Biochemist: The target is a TlpA family protein disulfide reductase from Sphaerotilaceae, possibly one domain of it: MDGGRWSLAPARGRPVLLNFWASWCEPCRAEMPSLELLAERHAAAGLEVLAVNFRETDAAIRRFLGVMPVSLPILRDADGGAAKAFGVRMFPTTVAIGRDGRVAWSAVGEADWTGALTRPWIAALLAG

The binder is a nanobody, numbered sequentially along its chain like the target, and it starts as: EVQLVESGGGLVQAGGSLRLSCVASGIILADYSIAWYRQPPGNERDWVATIEKKLLIQADSVKGRFTVSRDNAKNTLYLQMNSLEPEDTATYYCWDDNTEIWGQGTLVTVSS

Modelled complex:
Amino acid sequence: MDGGRWSLAPARGRPVLLNFWASWCEPCRAEMPSLELLAERHAAAGLEVLAVNFRETDAAIRRFLGVMPVSLPILRDADGGAAKAFGVRMFPTTVAIGRDGRVAWSAVGEADWTGALTRPWIAALLAG
Amino acid sequence: EVQLVESGGGLVQAGGSLRLSCVASGIILADYSIAWYRQPPGNERDWVATIEKKLLIQADSVKGRFTVSRDNAKNTLYLQMNSLEPEDTATYYCWDDNTEIWGQGTLVTVSS
């Protein structure tokens, strides 16, 4: 990460989840706790989970964090360029990037990241 | 007995759109994990997308161009394909993860 910006080059060799969210997005907020637990569970395996905020100001993000603390690293997509580059059209969307730096899959919609539905997708990402 | 019937395939020019349907009988689609696969001529079946409840998981090769939706009243799964490319030419199948039943497929041909 470069001065609060994230790039793929430093993350090479580690699987990454980019979670695209906004403070006005209720399903985004609803899945955050399970995403935090997923990150904790697989930190030793090198999984990096980043919360990418869509086009909100620092003040709006700080206000939201004052009400709902988030333990994940937060990146800003201030102009929406990251969302566009990854084809993100709805929130929440989680983009899974394999160890080779390539997108393996994306998940559109609220998920339980500790549940049975997502487990095989996470396992495949970690194996890769 | 469980049956899945795909339809909506055809010939389309590059840049065009098609909507495929998968009609199910013998199961209630809303309760199942349902996927779309495609088999290009002379190749193996490739996964396209899976939908379960409100969660859609999709392959990188088709994201942004294809969407999946469901009409529970008609017990039908839809694959909306936009911005089609010649590489999208394939027989498209729907597949039920729980019963492991395949449909007969519907051919999509994309010409340049």

Where does it sit?

Structural biologist: On the target's strand from A104 to V108, nearby loops, and a helical patch containing A116, L117 and W121. The binder's CDR2 lies along that strand, with backbone hydrogen bonds from its L56 and Q58 to target V108 and S106. All structures and outcomes here are computed, and none has experimental confirmation.

Biochemist: Does I57A/D97H strengthen binding?

Structural biologist: Yes, predicted binding strengthens, making this variant the incumbent. In CDR2, I57 lay against target W105 and W121; alanine meets A107 and W121. In CDR3, D97 had no steady contact, while histidine reaches target A116 and L117. Framework W47 now meets target W105, and binder T50 meets W121, though Q58 loses a hydrogen bond to S106. Either mutation could be responsible.

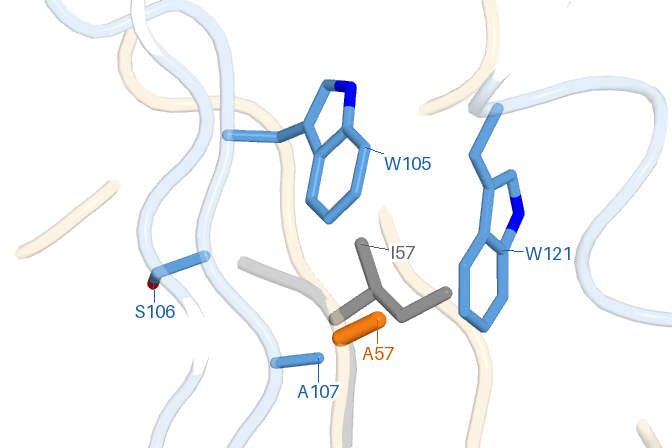
I57A beside target W105, A107 and W121, with the old side chain gray, the new one orange and target residues blue. Only one of the repeated predictions is pictured each time, with dashes for its possible hydrogen bonds; only those that persist from model to model count as bonds in the text.

Biochemist: Is the binder improved by A59V?

Structural biologist: It appears so in the prediction, and valine is kept. This CDR2 position only grazes target A104 and W105 before and after, so the contacts don't explain the gain. Valine's preference for strand conformations may help.

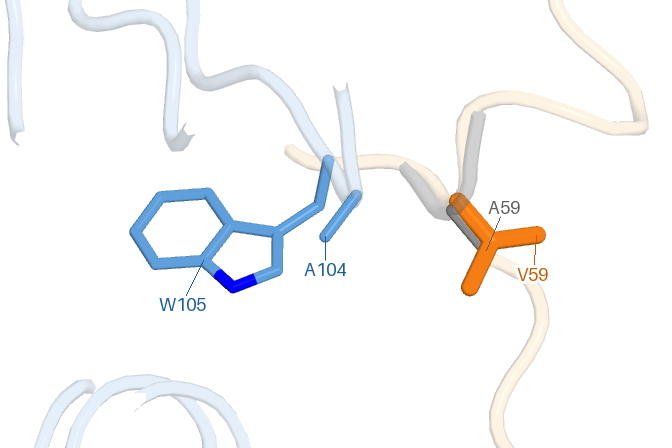
A59V near target A104 and W105.

Biochemist: Classify S33R as affinity-enhancing, affinity-reducing or neutral.

Structural biologist: Strongly affinity-reducing, as modelled. S33 in CDR1 rests against target L117; with arginine, the binder has no reliable placement. A long, charged side chain probably fits poorly beside that leucine.

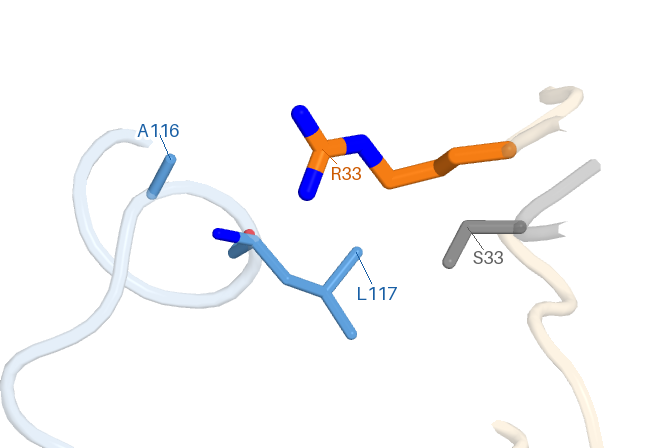
S33R near target A116 and L117.

Biochemist: Should I expect A57L/V59L to leave binding intact, or change it?

Structural biologist: Expect a change, much for the worse. A57 sat against target A107 and W121, and V59 skimmed A104 and W105, but the variant cannot be placed with confidence. Either leucine might crowd the strand.

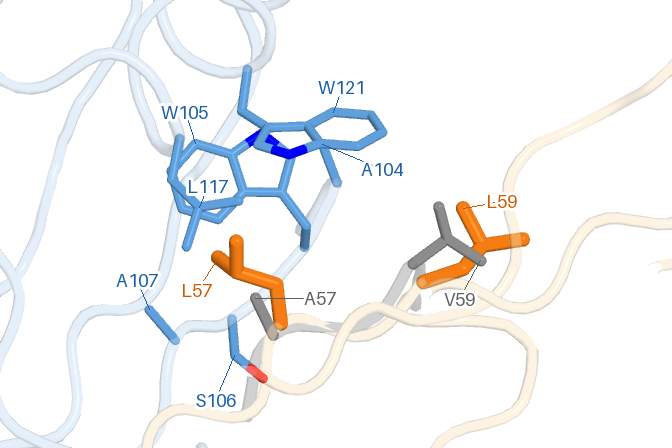
A57L/V59L with target A104, W105, A107 and W121.

Biochemist: True or false: A57V/H97D would boost affinity.

Structural biologist: False; predicted affinity falls sharply, and no dependable pose emerges. Valine adds bulk by target A107 and W121, while aspartate puts a charge where histidine met the nonpolar A116 and L117. This variant alone cannot separate the two.

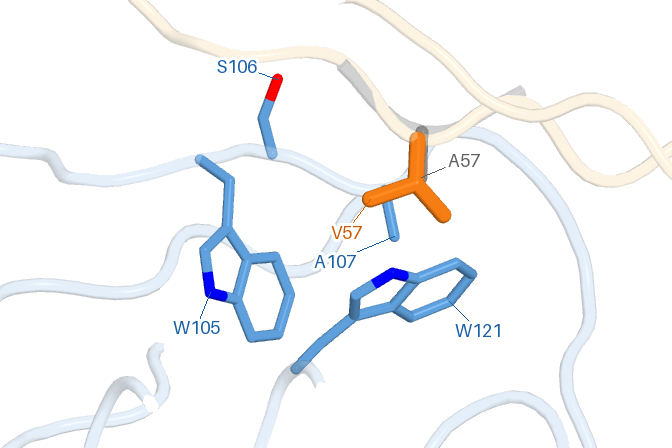
A57V with target W105, A107 and W121.

Biochemist: Verdict on A57G?

Structural biologist: Detrimental, by prediction. Alanine's methyl group nestled against target A107 and W121; glycine merely brushes them and S106. The position seems to need some nonpolar filling, and glycine may also loosen the backbone.

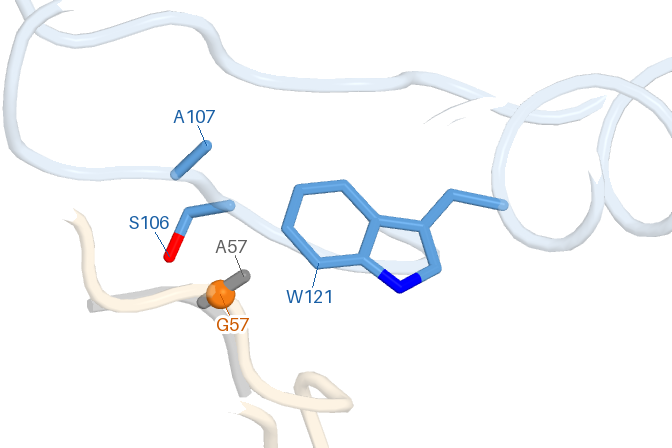
A57G with target S106, A107 and W121.

Biochemist: Does S33T strengthen binding?

Structural biologist: No, modelled binding gets much weaker, leaving the pose uncertain. Threonine keeps serine's hydroxyl and adds just a methyl, which suggests very little room where this residue meets target L117.

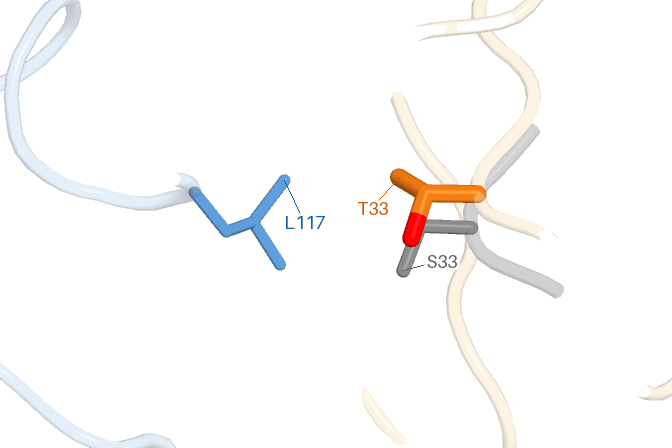
S33T beside target L117.

Biochemist: Is the binder improved by S33A/A57V?

Structural biologist: It appears so computationally, and this becomes the incumbent. A33 keeps the contact with target L117, without a hydroxyl. V57 holds target A107 and W121 and adds W105. Credit can't be divided, but valine is evidently tolerated here, which casts suspicion on H97D in the earlier pair.

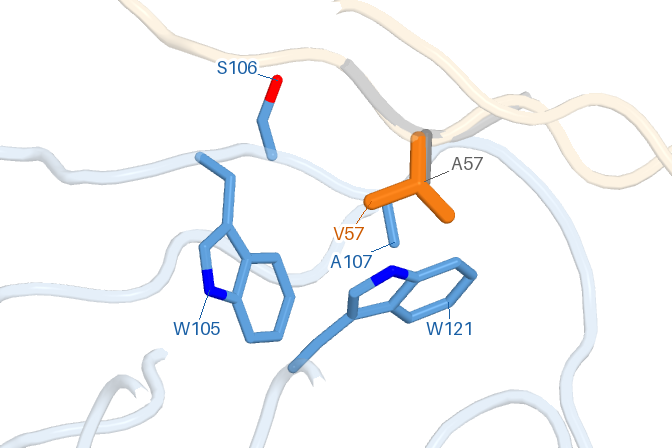
A57V amid target W105, A107 and W121.

Biochemist: How would you classify L56Y/Q58L?

Structural biologist: Affinity-reducing, in the prediction. Both CDR2 positions keep their backbone hydrogen bonds to target V108 and S106. Tyrosine also leans on V108, and framework K63 gains a hydrogen bond to target S106. Those added contacts don't account for the decline.

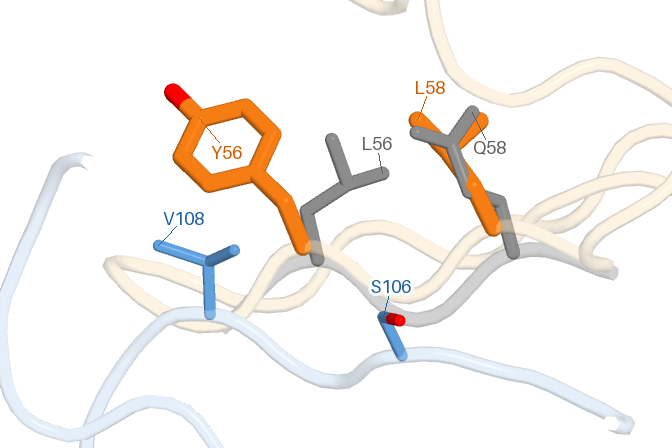
L56Y/Q58L along target S106 and V108.

Biochemist: Should I expect L56N/V59F to leave binding intact?

Structural biologist: No, expect it to get far worse, with no trustworthy pose. L56 was paired with target V108, and V59 lay lightly by A104 and W105. Asparagine may support the strand poorly, or phenylalanine may be too large.

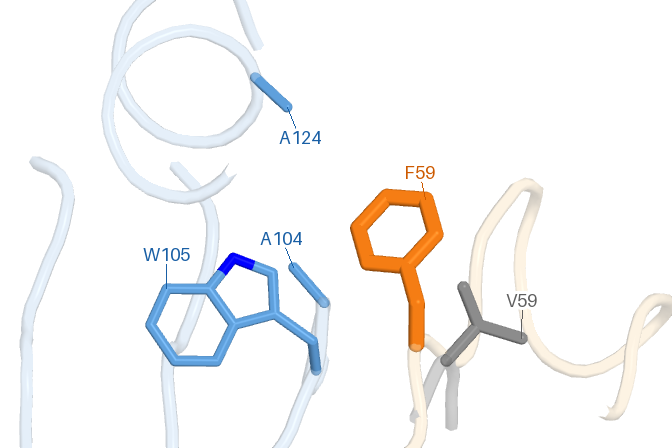
V59F near target A104, W105 and A124.

Biochemist: True or false: E52P/L55K would raise affinity.

Structural biologist: False; computed affinity drops steeply and the placement becomes unreliable. In CDR2, E52 contacted target L117, and L55 covered G109 and A111. Proline could distort the loop, while lysine brings charge to a nonpolar contact.

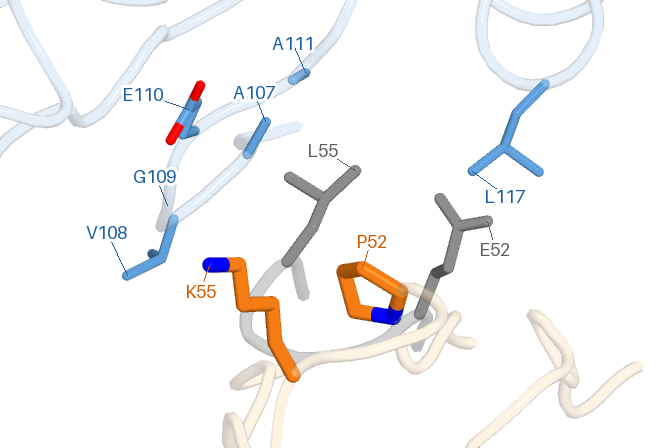
E52P/L55K laid onto the incumbent's pose, with target G109, A111 and L117.

Biochemist: Verdict on V57S?

Structural biologist: Highly detrimental, as predicted binding goes. Serine still meets target A107 and W121 but loses W105, and binder L55 picks up W121. A small polar group probably serves this hydrophobic patch badly.

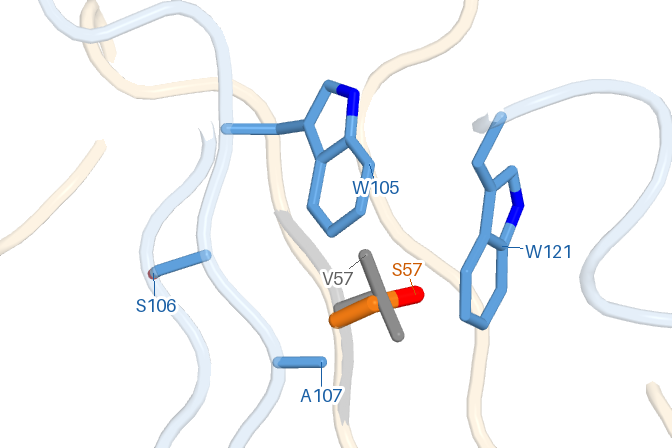
V57S with target W105, A107 and W121.

Biochemist: Does H97Y strengthen binding?

Structural biologist: No, predicted binding gets weaker. The incumbent's histidine contacts target L117. Tyrosine keeps that, adds A116 and hydrogen-bonds to its backbone, so the contacts leave the loss unexplained.

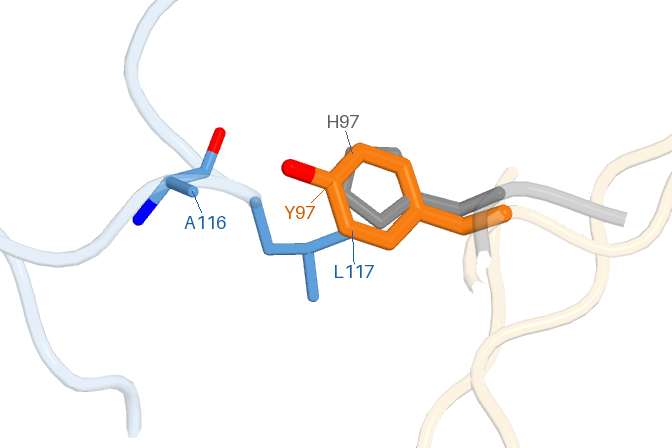
H97Y beside target A116 and L117.

Biochemist: Is the binder improved by V57Y/Q58H?

Structural biologist: It appears not; modelled binding worsens greatly, and no pose is convincing. V57 fitted among target W105, A107 and W121, where tyrosine may be too bulky. Histidine could also disturb the pairing Q58 made with target S106.

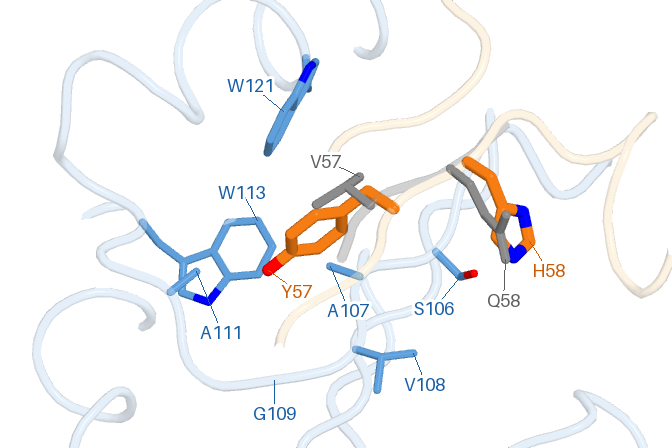
V57Y/Q58H laid onto the incumbent's pose, with target S106, A107 and W121.

Biochemist: Classify V59K/H97K.

Structural biologist: Strongly affinity-reducing, by computation. K59 still grazes target A104 but no longer W105, and K97 stays against L117. Charge beside these nonpolar residues is a plausible cost at either position.

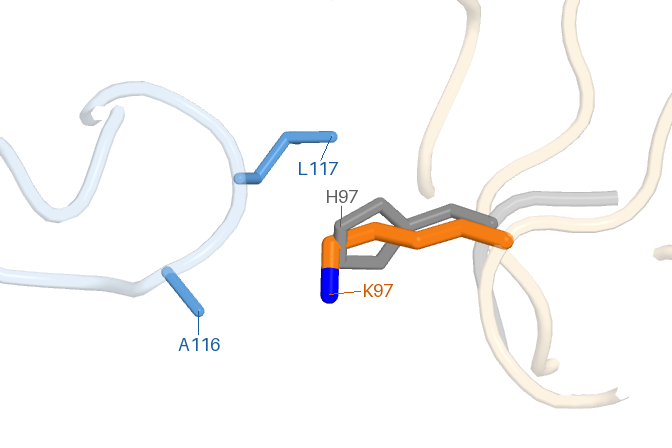
H97K beside target A116 and L117.

Biochemist: Should I expect E52T to leave binding intact, or change it?

Structural biologist: Expect a change for the better, and it becomes the incumbent. Glutamate pressed against target L117, whereas threonine only skims it. Binder K54 gains a backbone hydrogen bond and a salt bridge with target E110, and L55 adds A107. Removing a long, acidic side chain may let CDR2 settle closer.

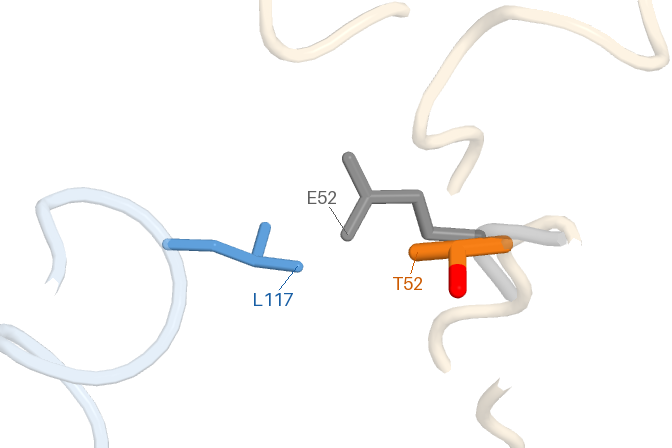
E52T beside target L117.

Biochemist: Which design comes out best overall?

Structural biologist: That one, carrying S33A/E52T/I57V/A59V/D97H. Its predicted binding is far better than the start's, and its interface is modelled with confidence: EVQLVESGGGLVQAGGSLRLSCVASGIILADYAIAWYRQPPGNERDWVATITKKLLVQVDSVKGRFTVSRDNAKNTLYLQMNSLEPEDTATYYCWDHNTEIWGQGTLVTVSS

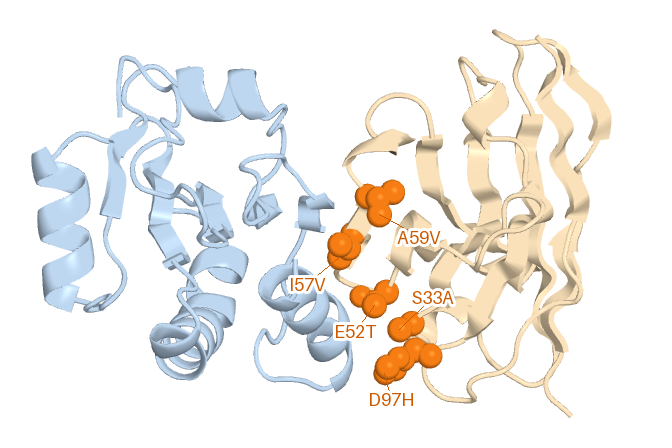
The whole final complex, target pale blue and binder pale orange, with side chains that differ from the start as orange spheres.

Biochemist: So what does this target want from a binder?

Structural biologist: The predictions favor backbone pairing, with binder K54, L56, Q58 and D60 bonded to target E110, V108, S106 and A104. K54's salt bridge and K63's hydrogen bond to the backbone of target F86 flank that strand. Binder W47, T50, L55 and V57 cover the hydrophobic surface around target W121.

Position 57 does best with a compact nonpolar side chain such as valine, and 59 prefers valine to alanine. Around target L117, the favored set is a tiny residue at binder 33, threonine over glutamate at 52, and histidine at 97.

Avoid arginine or threonine at 33, glycine or serine at 57, and tyrosine at 97. Larger residues at 57 or 59, and charges at 55, 59 or 97, are also suspect, though those mutations come only in pairs.